# Variants of a nanobody against CutA

The target was the divalent-cation tolerance protein CutA from a Euryarchaeota archaeon.

Target sequence: MSGQICIIKTTLPGDWLEAEVGAFSQQMLDAGAACVQHSAIRSVYRWEGEVTSSPEWDLQLKIAVSKLQIILTALHQYHPYDTPQIVWTIADSTDEYSEWVSRSTVE

Starting nanobody, numbered sequentially: QVQLQESGGGLVQPGGSLRLSCAASGFVSSTSIDSWVRQAPGEGREWVSSILYRNGNTYYADSVKGRFTIARDNVKNTLYLLMDSLKSDDTAVYYCARNDGKSRPRSWGQGTQVTVSS

Predicted complex (target, then binder):
Amino acid sequence: MSGQICIIKTTLPGDWLEAEVGAFSQQMLDAGAACVQHSAIRSVYRWEGEVTSSPEWDLQLKIAVSKLQIILTALHQYHPYDTPQIVWTIADSTDEYSEWVSRSTVE
Amino acid sequence: QVQLQESGGGLVQPGGSLRLSCAASGFVSSTSIDSWVRQAPGEGREWVSSILYRNGNTYYADSVKGRFTIARDNVKNTLYLLMDSLKSDDTAVYYCARNDGKSRPRSWGQGTQVTVSS
């Protein structure tokens, strides 16, 4: 039977330095995330009536399902946006990977 | 666009201290992040430290943790870098920069020279 993990997606401003994204990622690891992955993306969205295209960093957090509320609290505390994208899904994983995720979390 | 001007650099002996200032004019928002970046002769730019306006969170490169402190005076719109226990490896031109979340590209100052030499 497969184990379960939680995957949280968020974004950071695209003109942040990669080192600044790394420092934010370390704050998420310190809060209990097992892994933080980031990549450069371009976001297209409607803002104040206009279509906007802007660079962003896409972040994906791998966490134990039990850590969801703790990580959400950390995201709201540290995030630079007033209304950040914070979405998550519960995903099946191999037992070995879900066990690693659980062992890797702080507390 | 924000205009930035660094000051406070100079020649100092190893183990010494300096305070850099960055006077800013223009817009700041809750999403602004202010940074110090340095460039040694013949090298690329190295990120040093950042402070987020929204919540005051600070971030440091491993090479300066425990020795440097970033601070911001919101009333004077001035960014500071307090540098203690300076080493020869800290010799560089130091630039301040601001990303306000809406401006592209990031605004940069002209730089101030720090030289650590016996």

All structures and binding effects were computed, not measured.

## I33V and R104H

In the nanobody, I33 in CDR1 rested against target W16 and E20, while R104 in CDR3 grazed target D15. With I33V and R104H, predicted binding suffered. The mutant could not be placed reliably, so contacts offered no explanation.

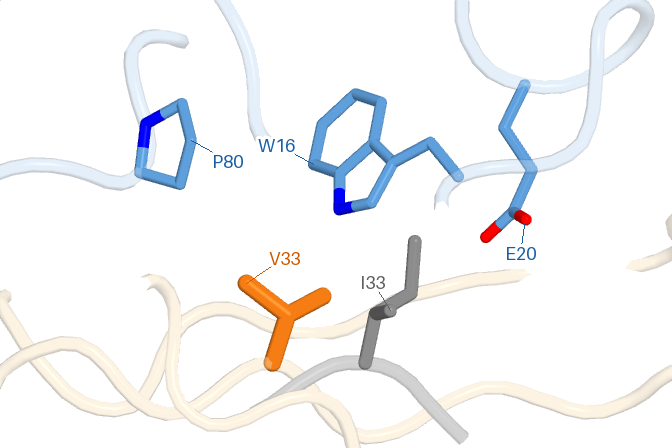
I33V near target W16, E20 and P80, with the old side chain gray, the new one orange and target residues blue. Throughout, dashed lines are the polar contacts of just the one model drawn; only those that persist from model to model count as bonds in the text.

## N99L

N99 in CDR3 hydrogen-bonded to target D15. N99L was evaluated, and the prediction was unfavorable. No dependable structure emerged, but leucine's side chain cannot hydrogen-bond and probably suited this acidic neighbor poorly.

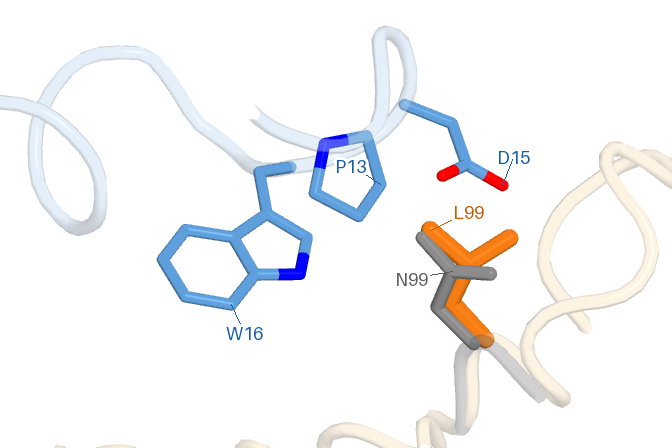
N99L overlaid on the earlier pose, near target P13, D15 and W16.

## S30I, R104N and R106N

R106 in CDR3 bonded to the target's D15 backbone and formed a salt bridge with its E20. Binder R104 brushed target D15, and S30 had no stable partner. With S30I, R104N and R106N, recognition was predicted to deteriorate sharply. The geometry was uncertain, but removing positive charge beside acidic residues was a plausible cause.

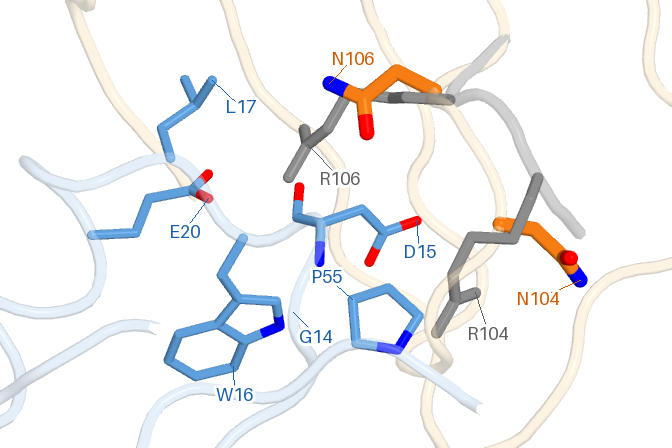
R104N and R106N overlaid on the earlier pose, near target D15, W16 and E20.

## I33V

I33V alone shortened the side chain lying against target W16 and E20. The mutant's modelled grip loosened. No reliable structure showed why, though the starting interface may have depended on that packing.

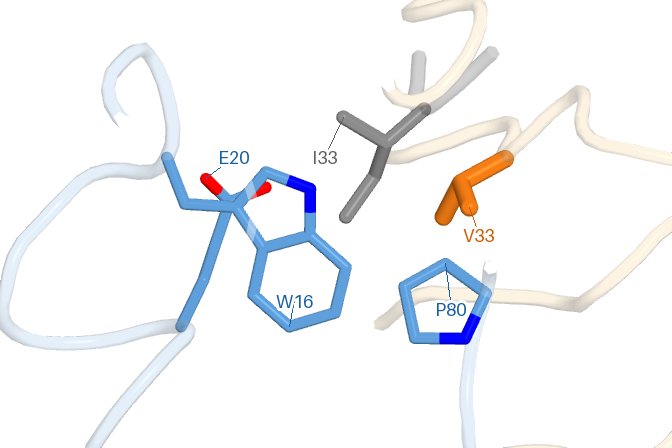
I33V beside target W16, E20 and P80.

## S30P, S50K and S103F

S50 in CDR2 touched and hydrogen-bonded to target E20, binder S103 skimmed target D15, and binder S30 lacked a steady contact. Against the running best, S30P, S50K and S103F conferred greatly diminished predicted binding. Placement was uncertain; lysine may have been too long for position 50 despite its complementary charge.

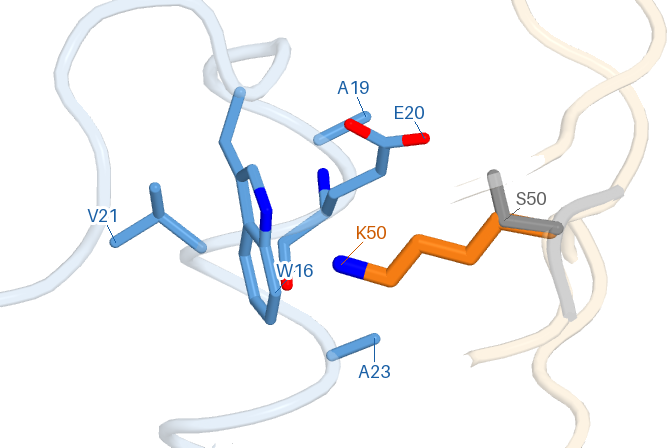
S50K overlaid on the earlier pose, near target W16, A19 and E20.

## N55L and R106H

N55L and R106H replaced residues that held, respectively, the target's Q77 backbone and its D15 and E20. Computed binding weakened, leaving the start as the running best. No trustworthy structure resulted, but leucine lacks a polar group and histidine is short and mostly uncharged, so either could have broken bonds.

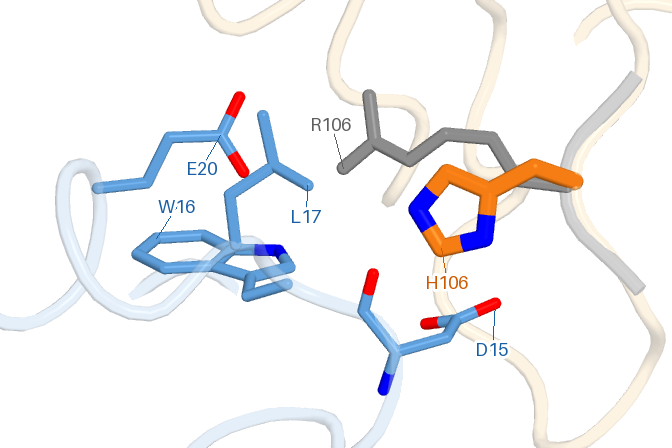
R106H overlaid on the earlier pose, near target D15, W16 and E20.

## I33V, N57T and R104T

N57 in CDR2 leaned on target Y78, binder I33 met target W16 and E20, and binder R104 grazed target D15. With I33V, N57T and R104T, predicted binding improved greatly, and this mutant became the running best.

T57 kept the contact with target Y78 and bonded to the target's Q77 backbone. Binder L52 and Y59 also closed onto Y78, with Y59 bonding to its backbone. Since V33 and T104 made only glancing contacts, a better-seated CDR2 was the likely reason, although N57T was never tested alone.

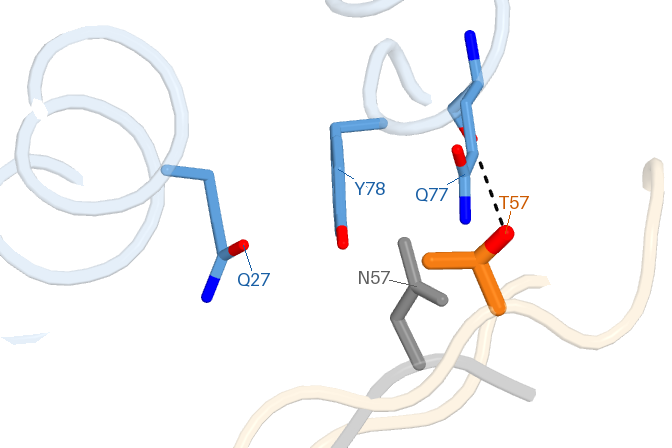
N57T beside target Q27, Q77 and Y78.

## S30P, V33I and R54K

Binder S30 now bonded to target D82, and V33 brushed target W16 and P80. R54 in CDR2 touched target D82 and bonded to the target backbone at H76, H79 and Y81. S30P, V33I and R54K were evaluated as neutral for predicted binding and were not kept. K54 preserved those backbone bonds and I33 met target W16, while binder Y59 left target F24, so gains and losses may have cancelled.

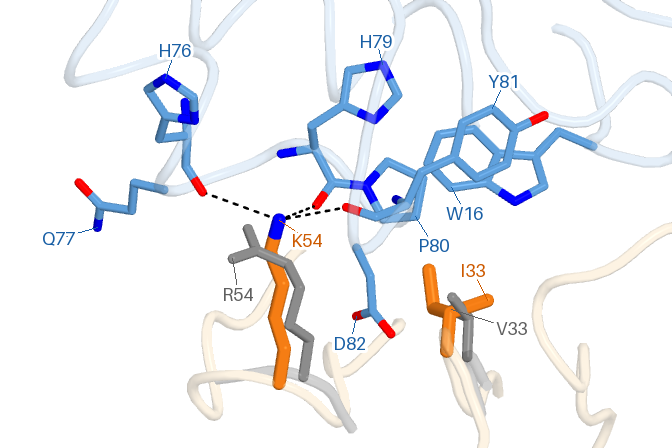
R54K and V33I near target W16, H76, H79 and Y81.

## L52Y

L52 in CDR2 lay against target Y78 and P80. With L52Y, recognition was predicted to improve, giving a new running best. Y52 retained only Y78, but binder V33 settled on target P80, and framework V37 and R45 reached target L17. This broader packing apparently outweighed contacts lost at target Y81 and D82.

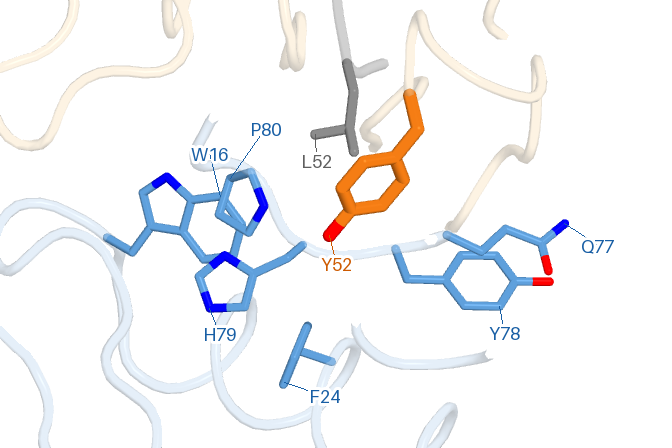
L52Y beside target F24, Y78 and P80.

## N99G, G101A and S103T

In CDR3, N99 bonded to target W16, G101 shared a backbone hydrogen bond with target D82, and S103 engaged target Y45 and Y81. The modelled grip of the N99G, G101A and S103T mutant loosened markedly. G99 and T103 had no lasting partners, and A101 only grazed target P80 and Y81, suggesting that the loop had lost its footing.

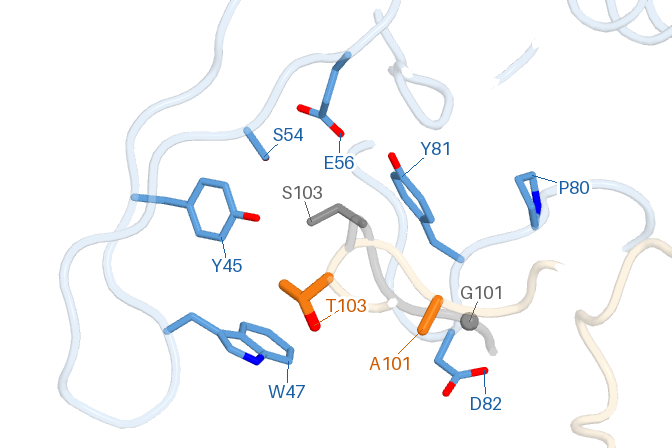
G101A and S103T near target Y45, P80, Y81 and D82.

## T104R and P105M

In CDR3, T104 had no stable contact and P105 scarcely reached target D15. Judged against the running best, T104R and P105M conferred improved predicted binding and were carried forward.

R104 lay along target Y45, S54 and Y81 and formed a salt bridge with target E56, while M105 covered target D15 and P55. Binder K102 paired with target D82, and binder R106 and W108 gained bonds to target D15, although binder S103 lost its contacts. Long side chains and positive charge probably suited this aromatic, acidic surface.

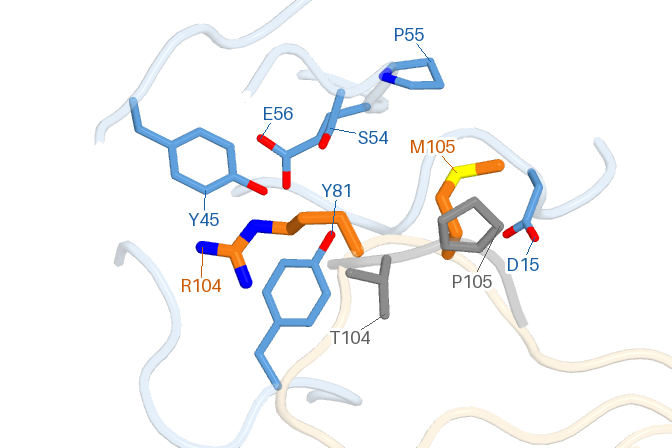
T104R and P105M near target D15, Y45, P55, E56 and Y81.

## S32L

S32 in CDR1 touched target P80 and bonded to its backbone. For S32L, computed binding was essentially unchanged, and serine stayed. Leucine spread over target P80, Y81 and D82, apparently trading a hydrogen bond for packing of similar worth.

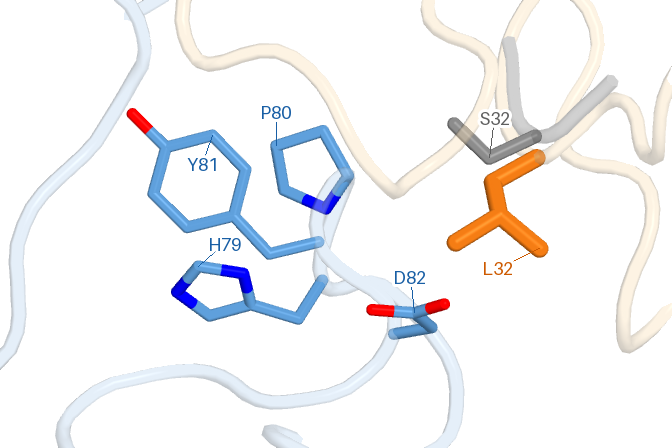
S32L beside target P80, Y81 and D82.

## S35I

S35 in CDR1 lightly touched target E20. With S35I, predicted binding suffered. Isoleucine engaged E20 no better, and despite new contacts from binder T31, bonds to target P80 and D15 were lost elsewhere. The added bulk may have shifted the loops.

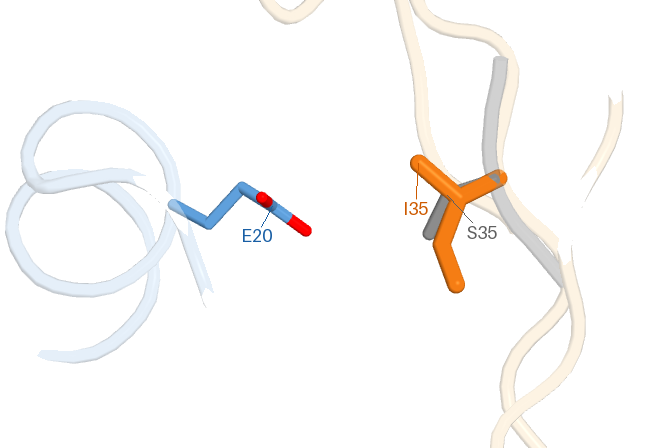
S35I beside target E20.

## S30N and R106N

Binder S30 grazed target D82, while R106 rested on target W16 and formed salt bridges with target D15 and E20. S30N and R106N were evaluated together, and the prediction was strongly unfavorable. N30 had no steady partner, and N106 kept only packing and a bond from its own backbone to D15. The lost salt bridges were the likeliest cause.

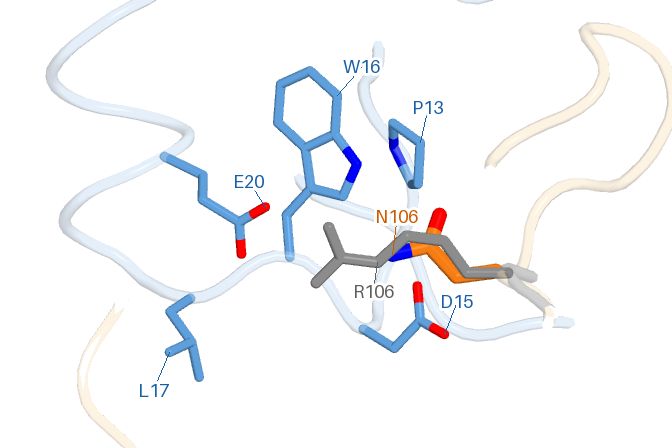
R106N beside target D15, W16 and E20.

## V33F and R54T

Binder V33 sat on target P80, and R54 bonded to the target backbone at H76 and H79. With V33F and R54T, recognition was predicted to deteriorate. F33 reached target W16 and E20, but T54 merely brushed target Q77. Threonine was probably too short for the backbone bonds, though phenylalanine's bulk may also have contributed.

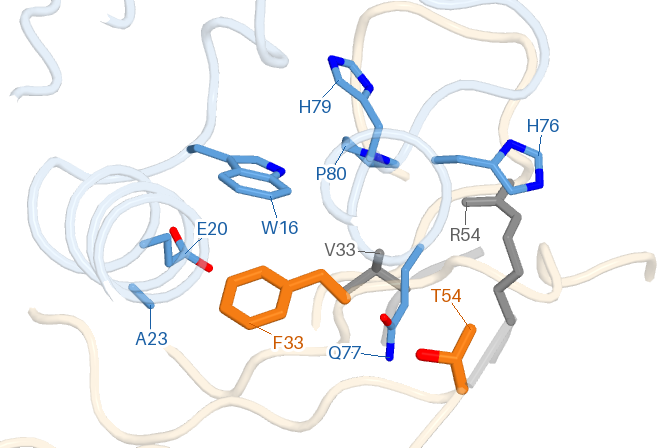
R54T and V33F near target W16, E20, H76, Q77 and H79.

## D100I, R104Y and R106D

In CDR3, D100 skimmed target D82, R104 paired with target E56, and R106 with target D15 and E20. The modelled grip of the D100I, R104Y and R106D mutant loosened severely. No reliable structure emerged, but removing both arginines and bringing aspartate toward acidic residues probably replaced attraction with repulsion.

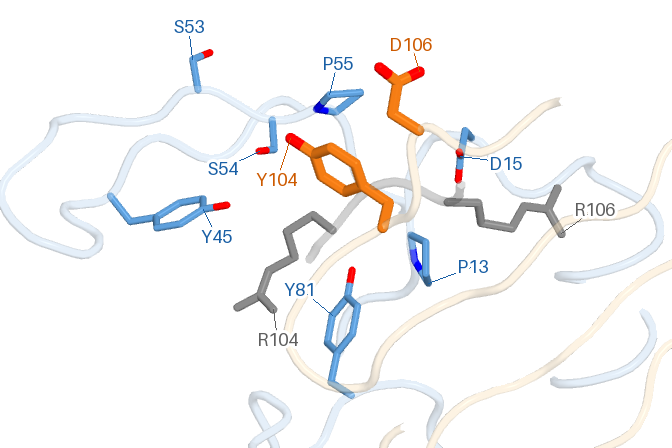
R104Y and R106D overlaid on the earlier pose, near target D15, Y45 and Y81.

## S35K and G101A

Binder S35 grazed target E20, and G101 bonded backbone to backbone with target D82. Against the running best, S35K and G101A conferred much poorer predicted binding. The mutant's placement was uncertain. Either larger residue might have caused crowding, consistent with the earlier mutants at both positions.

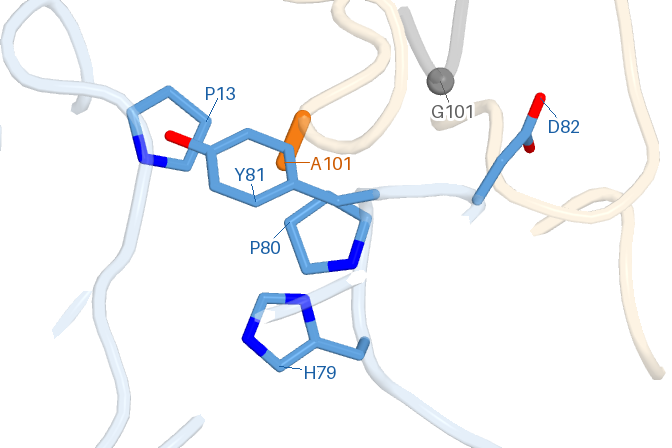
G101A overlaid on the earlier pose, near target P80, Y81 and D82.

## T57W and Y59N

In CDR2, T57 touched target Y78 and Y59 hydrogen-bonded to target Q27. For T57W and Y59N, computed binding was about level with the running best, which was retained. W57 still met Y78, while N59 only grazed target A23 and Q27. Either the Q27 bond mattered little or tryptophan compensated for it.

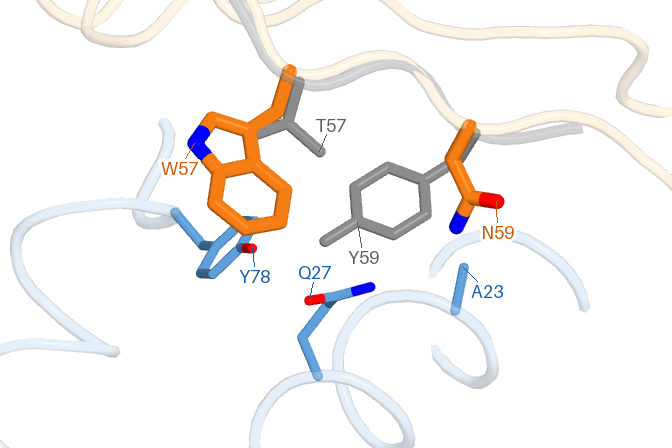
Y59N and T57W near target A23, Q27 and Y78.

## S50R and R106N

Binder S50 lightly touched target E20, and R106 paired with target D15 and E20. With S50R and R106N, predicted binding suffered heavily. R50 reached target W16 and the E20 backbone but formed no salt bridge, so it apparently could not replace those lost at binder position 106.

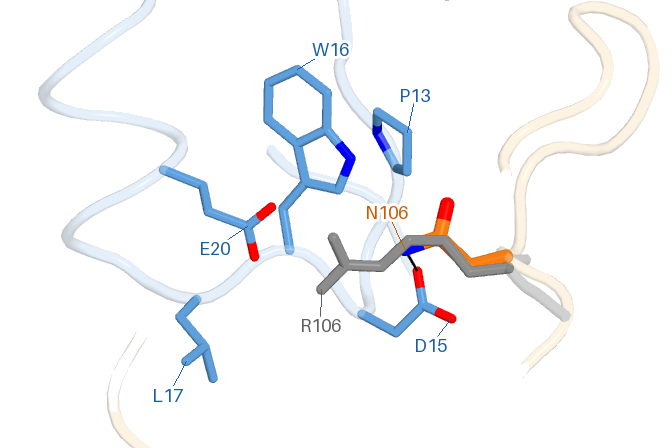
R106N near target D15, W16, L17 and E20.

## The best design and what the predictions favored

The best design carried I33V, L52Y, N57T and P105M, with position 104 restored to arginine. It was predicted to bind far better than the start, through a confidently modelled interface.

Final sequence: QVQLQESGGGLVQPGGSLRLSCAASGFVSSTSVDSWVRQAPGEGREWVSSIYYRNGTTYYADSVKGRFTIARDNVKNTLYLLMDSLKSDDTAVYYCARNDGKSRMRSWGQGTQVTVSS

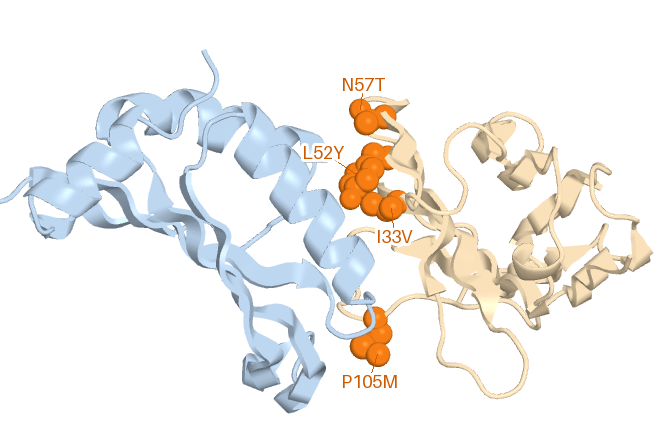
The final complex, with the target pale blue, the binder pale orange and side chains differing from the start as orange spheres.

The predictions favored a positively charged CDR3 facing the target's acidic residues: R106 at target D15 and E20, R104 at target E56, and K102 at target D82. Polar N99, small G101 and hydrophobic M105 completed that loop. In CDR2, they favored tyrosine at 52 and threonine at 57 around target Y78, although tryptophan at 57 was tolerated alongside Y59N. Hydrogen-bond donors suited the nearby target backbone, with asparagine at 55 and a long, basic residue at 54. Binder V33 covered target P80, while framework V37, R45 and W47 covered the target's L17, A19 and E20.

The predictions most consistently disfavored mutants that replaced binder R106, although that change was never made alone. They also argued against leucine at 99 and added bulk at 35 and, on the evidence of combined changes only, against enlarging positions 50 or 101 or shortening 54 to threonine.